# Designing a minibinder against archease

The surface that this binder covers on archease from Terriglobia consists of one helix, lined with acidic, polar and aromatic side chains, together with a neighbouring strand and loops. The binder, 70 residues long, lays two helices across it. All structures and outcomes here are computed, and none is measured in an experiment.

Target sequence: MFEVLEHTADIGLRAWGETKEALFENAAIGMVSLAVDIADVEPRIAYPIAASGTDLDSLLVNWLSEVLYYLDAQHVVLRKFHVEQITAQNIVGQAWGEPRDPARHRPKLIIKGVTYHQLRIAEQPESWCAEVFLDI

Starting binder sequence: SRQEKEEEAILVQLRRYERFLAQLIREYEAAEGDRSASGAEIAELAEMIEDTIENLARLSRRLERVRAAA

Modelled complex:
Amino acid sequence: MFEVLEHTADIGLRAWGETKEALFENAAIGMVSLAVDIADVEPRIAYPIAASGTDLDSLLVNWLSEVLYYLDAQHVVLRKFHVEQITAQNIVGQAWGEPRDPARHRPKLIIKGVTYHQLRIAEQPESWCAEVFLDI
Amino acid sequence: SRQEKEEEAILVQLRRYERFLAQLIREYEAAEGDRSASGAEIAELAEMIEDTIENLARLSRRLERVRAAA
Repeated sequence: MFEVLEHTADIGLRAWGETKEALFENAAIGMVSLAVDIADVEPRIAYPIAASGTDLDSLLVNWLSEVLYYLDAQHVVLRKFHVEQITAQNIVGQAWGEPRDPARHRPKLIIKGVTYHQLRIAEQPESWCAEVFLDI
Repeated sequence: SRQEKEEEAILVQLRRYERFLAQLIREYEAAEGDRSASGAEIAELAEMIEDTIENLARLSRRLERVRAAA
């Protein structure tokens, strides 16, 4: 008699920015770089990207989850980001990338989701820092 | 709580994928009824439908795990 146990793993991403907007942009780039080699992605098509939330933590999680939605559902790899506005309830921006191309875009990690596990966002003297864990 | 936030984030994504699946099914049915649609276009829609179903299943299992850890 035997039983196969499910094992899940995660990976931590730390990102910085001079502003909250830059932090969110850099976190998105960092996360995508774990999933594909971003040097192989052309930032040639603009895509609108937005998310809502109730605090900065949920805004970051939902922002990064939107990026994964493009990758997983629409088969679009985003590699460049611009955050236009962050309010208490919303984040709005633009992203640039292209449809996934199996011949050019070498896959790396499969990212299953963005989690609240050990999530931390902190303002430092000259920067913003975030630590976020991704389910893989 | 962190668990409640995690559940809410998963539910938001489930709704996004459910809406996308509904759209893909409509597109697939329209392409099947259109004599000018290529077999390659129909096959691509079918692949995206299968991928979306897999993503929904993965999100549902993740939700179950988060709820069970309560």

Every replacement is made in the binder. Each mutant is built from the baseline, the best design so far, and compared with it.

## Arginine 16 to alanine

Q: On the binder's first helix, Arg16 forms a salt bridge with target Glu66 and rests against target Tyr69. What follows from changing arginine 16 to alanine?

A: Predicted affinity falls, and the starting design remains the baseline. The mutant has no reliable modelled placement on the target. Alanine is too short and lacks the charge for a salt bridge, which probably explains the loss.

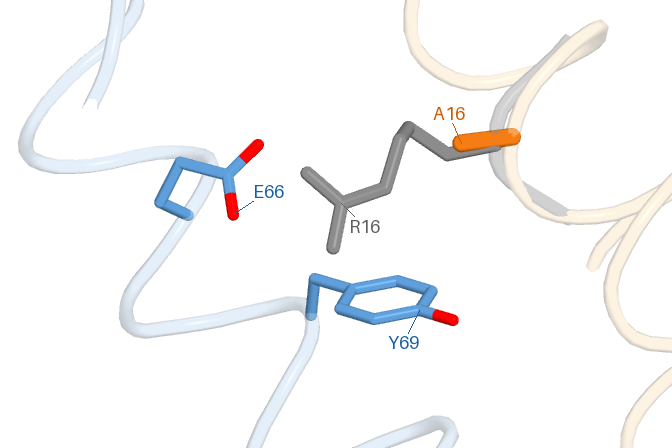
Arginine 16 to alanine, laid onto the earlier design's pose, with the old side chain gray, the new one orange, and target Glu66 and Tyr69 blue. Only one of the repeated predictions is pictured each time, with dashes for its possible hydrogen bonds; the discussion ignores those that don't recur across predictions.

## Phenylalanine 20 to valine and aspartate 51 to asparagine

Q: Binder Phe20 lies against target Ala73 and Gln74, while Asp51, on the second binder helix, hydrogen-bonds to target His75. How does the design fare with valine and asparagine in their places?

A: It comes out behind in the prediction and is dropped. Its bound arrangement is uncertain. Valine offers less packing surface and asparagine removes a charge, so either could be responsible.

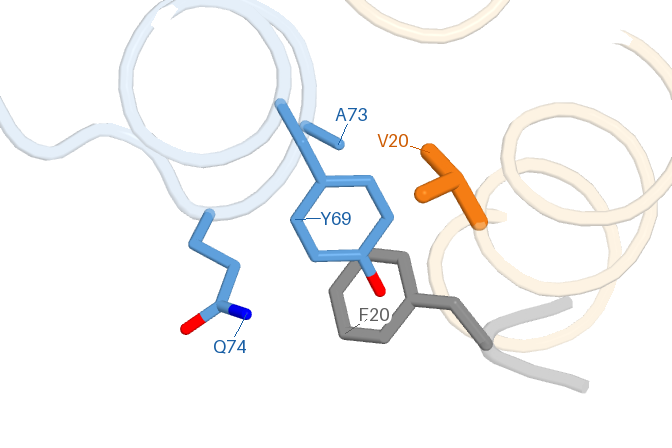
Phenylalanine 20 to valine, beside target Tyr69, Ala73 and Gln74.

## Alanine 9 to leucine and tyrosine 17 to asparagine

Q: On the first helix, binder Ala9 grazes target Val61, Asn62 and Tyr116, and binder Tyr17 leans on target Tyr69 and Ala73. What happens with leucine at 9 and asparagine at 17?

A: Predicted binding is weaker, so neither is kept. No dependable complex emerges. Leucine may crowd a small space, or asparagine may fail to replace the ring's packing.

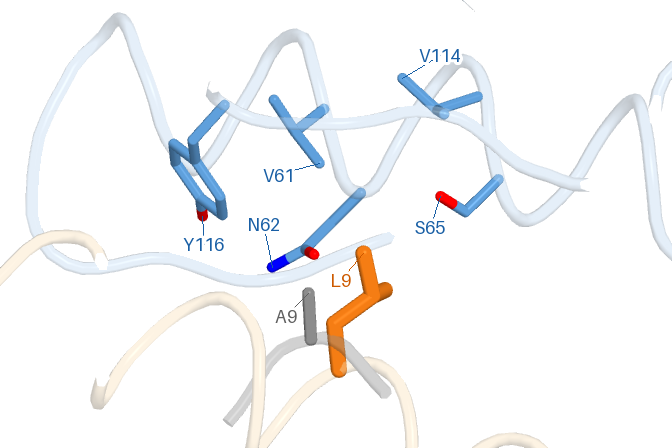
Alanine 9 to leucine, among target Val61, Asn62, Ser65 and Tyr116.

## Arginine 2 to lysine

Q: At the start of the first helix, binder Arg2 hydrogen-bonds to the backbone of target Tyr116. What is the effect of arginine 2 to lysine?

A: Predicted affinity is essentially unchanged, and the baseline keeps arginine. Lysine bonds to the backbone of target Leu119 instead, suggesting that either long, positive side chain can find a partner along this loop.

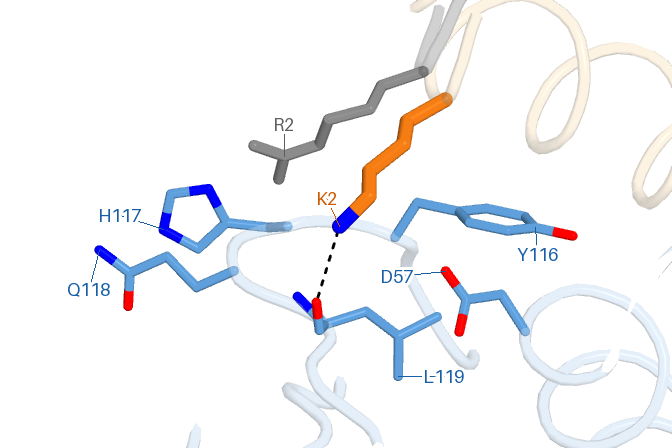
Arginine 2 to lysine, near target Asp57, Tyr116 and Leu119.

## Valine 12 to isoleucine and tyrosine 17 to arginine

Q: Binder Val12, on the first helix, has no consistent target contact, while binder Tyr17 touches target Tyr69 and Ala73. How do isoleucine at 12 and arginine at 17 compare?

A: The pair is expected to enhance affinity, and both enter the baseline. Binder Arg17 still meets target Tyr69 and adds a salt bridge to target Asp72, while binder Ile12 only brushes target Asn62. The bridge is a plausible cause, though neither replacement is tested alone.

Elsewhere, binder Arg2 settles against target Tyr116 and binder Gln13 gains a hydrogen bond to target Glu66. Binder Glu6 loses its contact with target Thr115 and its bond to the backbone of target Tyr116.

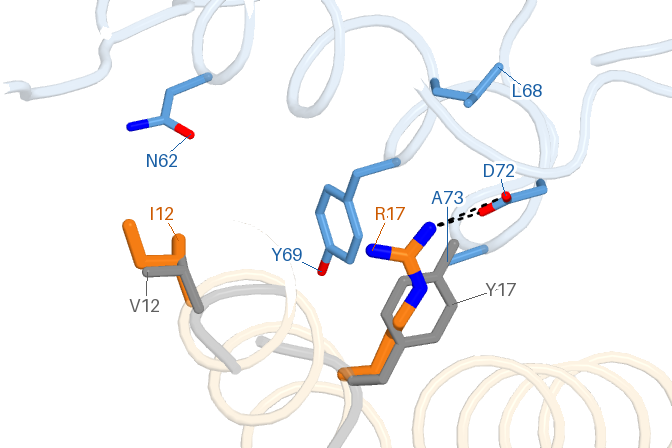
Tyrosine 17 to arginine and valine 12 to isoleucine, with target Asn62, Tyr69 and Asp72.

## Phenylalanine 20 to lysine

Q: The ring of binder Phe20 now sits against target Tyr69, Ala73 and Gln74. What does lysine do here?

A: Predicted affinity falls sharply, and phenylalanine stays. The mutant cannot be positioned with confidence. A flexible, charged chain is probably a poor substitute for a broad, nonpolar ring on this patch.

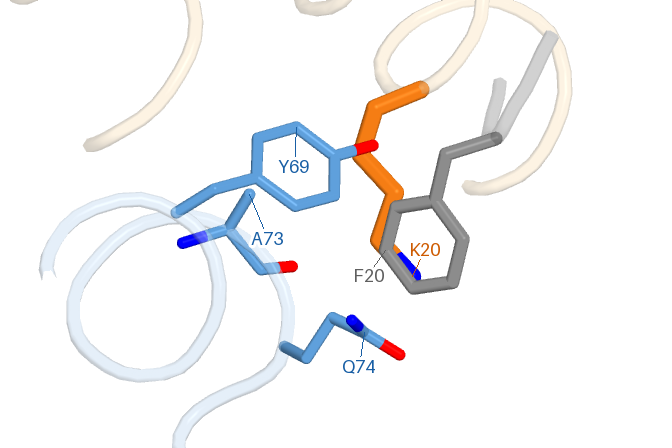
Phenylalanine 20 to lysine, facing target Tyr69, Ala73 and Gln74.

## Arginine 17 to threonine and methionine 48 to alanine

Q: Binder Arg17 engages target Tyr69 and Asp72, and Met48, on the binder's second helix, touches target Gln74. What comes of threonine at 17 and alanine at 48?

A: This mutant comes out far behind in the prediction and is discarded. Its contacts are unresolved. Both new side chains are shorter and probably cannot reach the old partners, but their effects cannot be separated.

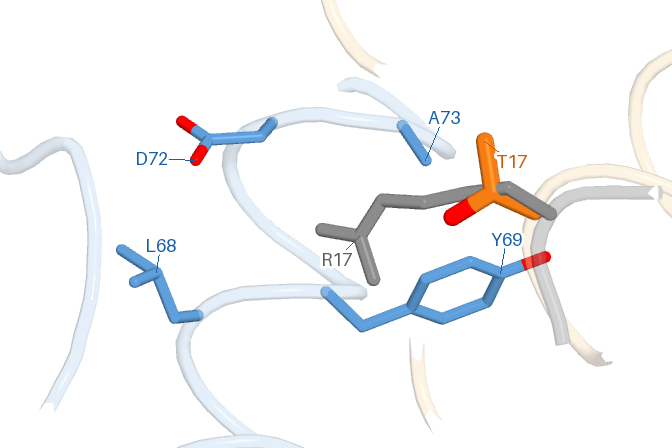
Arginine 17 to threonine, near target Tyr69, Asp72 and Ala73.

## Arginine 16 to lysine

Q: Binder Arg16 lies along target Glu66 and Tyr69, forming a salt bridge with the glutamate. How does arginine 16 to lysine turn out?

A: Predicted binding is stronger, and Lys16 is carried forward. Lysine keeps the same packing and salt bridge, so the contacts do not explain the gain. Its smaller charged tip may simply fit more easily.

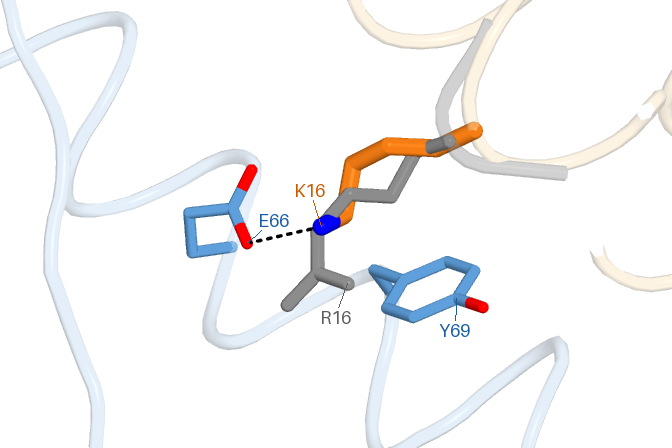
Arginine 16 to lysine, beside target Glu66 and Tyr69.

## Phenylalanine 20 to isoleucine

Q: In this baseline, binder Phe20 covers target Ala73 and Gln74. What results from putting isoleucine there?

A: The replacement is expected to reduce affinity greatly and is not kept. No trustworthy bound structure is obtained. Since isoleucine is also nonpolar, the ring's reach or flat shape seems to matter beyond hydrophobicity alone.

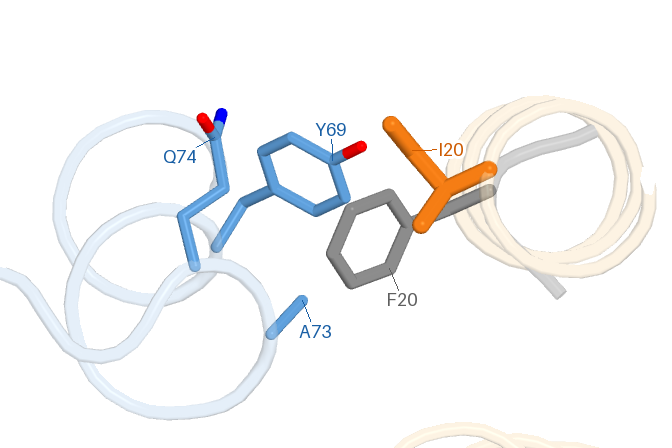
Phenylalanine 20 to isoleucine, with target Tyr69, Ala73 and Gln74.

## Arginine 2 to aspartate

Q: Binder Arg2 now forms a salt bridge with target Asp57, rests on target Tyr116, and hydrogen-bonds to the target backbone at Tyr116 and Leu119. What happens with aspartate?

A: Predicted affinity falls, so arginine remains. Aspartate retains only the packing against target Tyr116. It is probably too short for the backbone bonds, and target Asp57 may repel its negative charge.

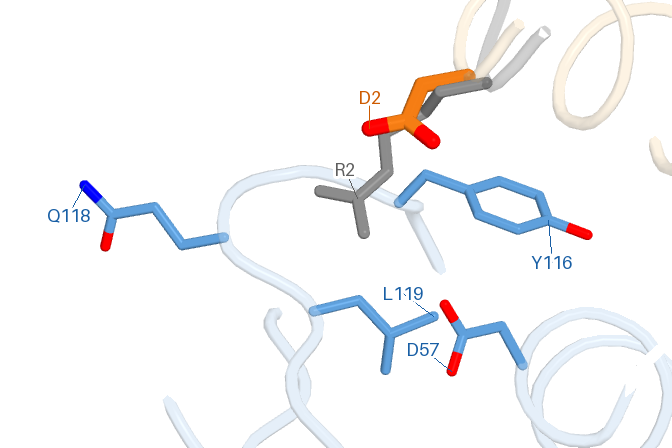
Arginine 2 to aspartate, near target Asp57, Tyr116 and Leu119.

## Aspartate 51 to glutamine

Q: Binder Asp51 shares a hydrogen bond with target His75. How does aspartate 51 to glutamine affect the design?

A: Predicted binding is weaker, and the baseline stands. Glutamine makes only glancing contact with target His75. Binder Glu44 also loses its hydrogen bond to that histidine, and binder Glu47 loses both its packing there and its salt bridge to target Arg100. The short, acidic aspartate may steady this whole network.

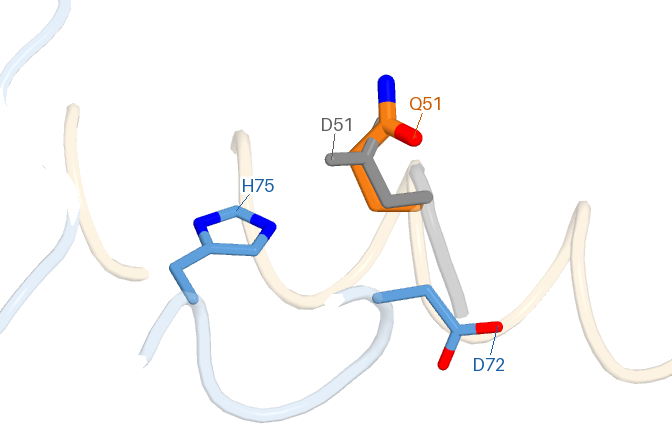
Aspartate 51 to glutamine, beside target Asp72 and His75.

## Arginine 17 to proline

Q: Binder Arg17 lies against target Tyr69 and pairs with the charge of target Asp72. What does proline bring to this position?

A: Predicted affinity falls steeply, and the mutant is set aside. Its position on the target is unclear. Proline cannot form the salt bridge and lacks the backbone hydrogen used in helical bonding, so it may also distort the first helix.

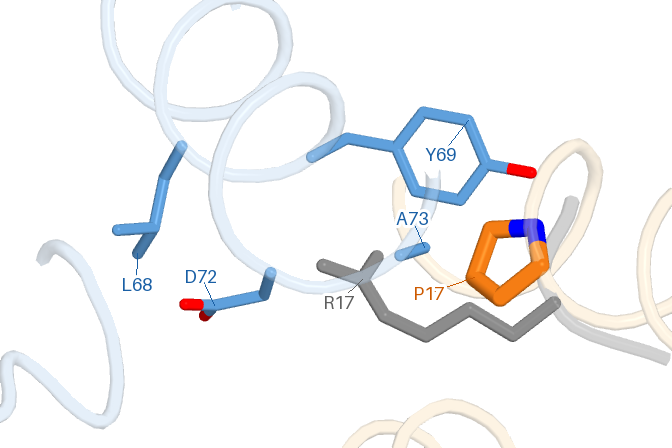
Arginine 17 to proline, with target Leu68, Tyr69, Asp72 and Ala73.

## Alanine 9 to serine

Q: Binder Ala9 makes light contact with target Val61, Asn62 and Tyr116. What follows from alanine 9 to serine?

A: The mutant comes out ahead in the prediction and becomes the baseline. Serine hydrogen-bonds to target Asn62 and Tyr116, and binder Lys5 gains a salt bridge to target Asp57. The hydroxyl appears to satisfy nearby polar groups while adding little bulk.

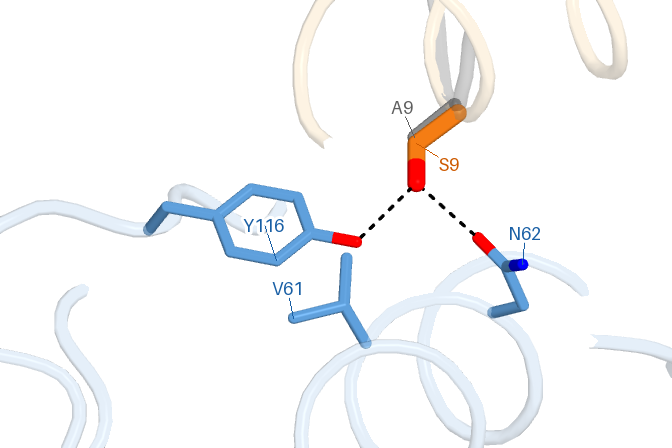
Alanine 9 to serine, among target Val61, Asn62 and Tyr116.

## Arginine 2 to tyrosine and phenylalanine 20 to tyrosine

Q: Binder Arg2 reaches target Asp57, Tyr116 and Leu119, while binder Phe20 meets target Tyr69, Ala73 and Gln74. What if both become tyrosine?

A: Predicted binding is much weaker, and neither is retained. Binder Tyr20 preserves the ring's contacts. Binder Tyr2 still touches target Tyr116, but loses the backbone bonds and trades the salt bridge with target Asp57 for a hydrogen bond. Binder Lys5 loses its packing with target Asp55 and its bridge to target Asp57, and binder Ser9 its bond to target Tyr116. These losses cluster toward position 2, although either replacement could contribute.

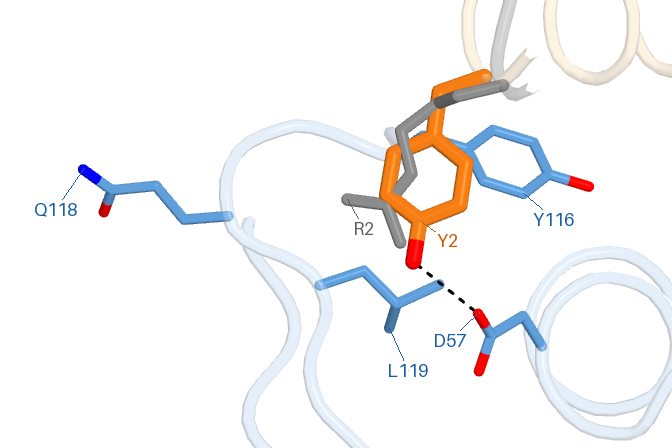
Arginine 2 to tyrosine, near target Asp57, Tyr116 and Leu119.

## Lysine 16 to arginine

Q: Binder Lys16 touches target Tyr69 and forms a salt bridge with target Glu66. With serine now at binder position 9, what does restoring arginine do?

A: It is expected to reduce affinity substantially, so lysine stays. Arginine makes the same local contacts, yet binder Lys5, Ser9 and Gln13 lose their polar links to target Asp57, Tyr116 and Glu66, respectively. The larger tip may shift how the helix sits, consistent with the earlier preference for lysine.

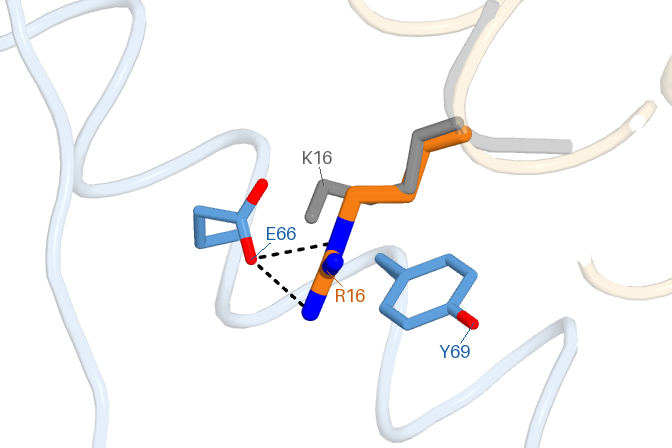
Lysine 16 to arginine, beside target Glu66 and Tyr69.

## Asparagine 55 to glutamine and leucine 56 to isoleucine

Q: On the second helix, binder Asn55 hydrogen-bonds to target Asp72, and binder Leu56 has no lasting target contact. How do glutamine at 55 and isoleucine at 56 fare?

A: Predicted affinity rises, and both join the baseline. Binder Gln55 bonds to the backbone of target Asp72 and lies against target Asp72 and Ala73, while binder Ile56 stays out of steady contact. Glutamine's extra reach is a plausible reason, but an indirect effect of isoleucine remains possible.

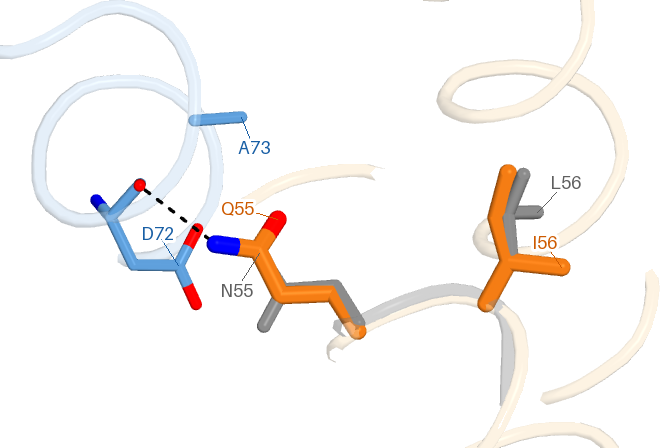
Asparagine 55 to glutamine and leucine 56 to isoleucine, with target Asp72 and Ala73.

## Glutamate 6 to leucine

Q: On the first helix, binder Glu6 rests against target Tyr116. What is the effect of glutamate 6 to leucine?

A: The mutant lands far behind in the prediction, and glutamate is kept. No convincing complex is modelled, and the old contact alone does not explain so large a loss. A branched, nonpolar side chain may suit this polar loop poorly.

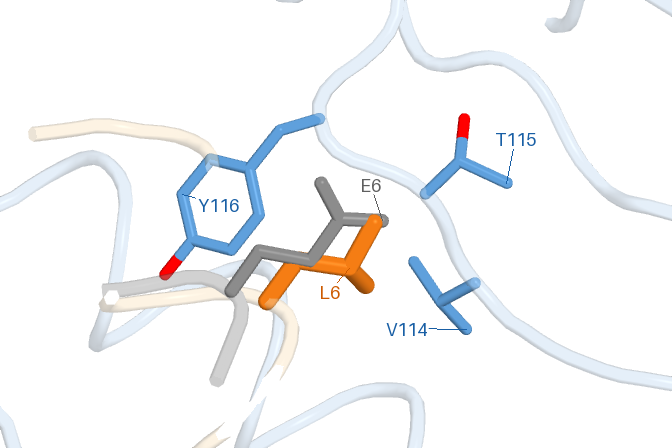
Glutamate 6 to leucine, near target Val114, Thr115 and Tyr116.

## The best design

The overall best carries alanine 9 to serine, valine 12 to isoleucine, arginine 16 to lysine, tyrosine 17 to arginine, asparagine 55 to glutamine and leucine 56 to isoleucine. Its predicted binding is far stronger than the starting design's, and its interface is modelled with confidence.

Final binder sequence: SRQEKEEESILIQLRKRERFLAQLIREYEAAEGDRSASGAEIAELAEMIEDTIEQIARLSRRLERVRAAA

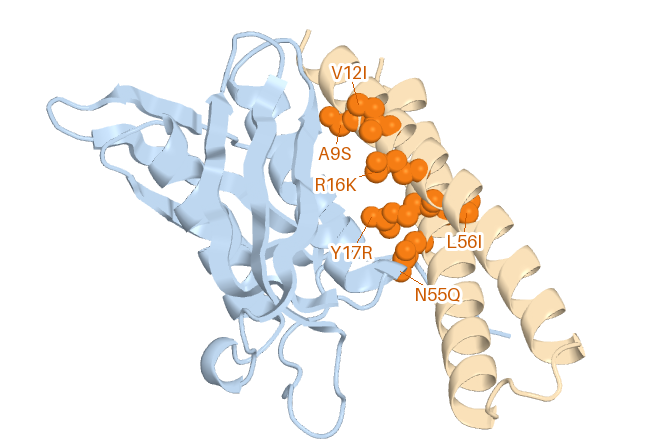
The whole final complex, with the target pale blue, the binder pale orange, and side chains that differ from the start as orange spheres.

## What this target wants from a binder

Along the binder's first helix, the predictions favor positive side chains facing the target's acids: Arg2, Lys5, Lys16 and Arg17 pair with target Asp57, Asp55, Glu66 and Asp72, respectively. Lysine does about as well at position 2 in the starting design, and is preferred over arginine at 16. They also favor glutamate at 6 against target Tyr116, a small hydrogen-bonding serine at 9, and phenylalanine at 20 over target Tyr69, Ala73 and Gln74.

On the second helix, the predictions favor aspartate at 51 beside target His75, and glutamine at 55 against target Asp72 and Ala73, the latter tested only alongside isoleucine at 56.

They argue against aspartate at binder position 2, leucine at 6, alanine at 16, proline at 17, lysine or isoleucine at 20, and glutamine at 51. The other unfavorable replacements appear only in pairs, so their individual costs remain uncertain.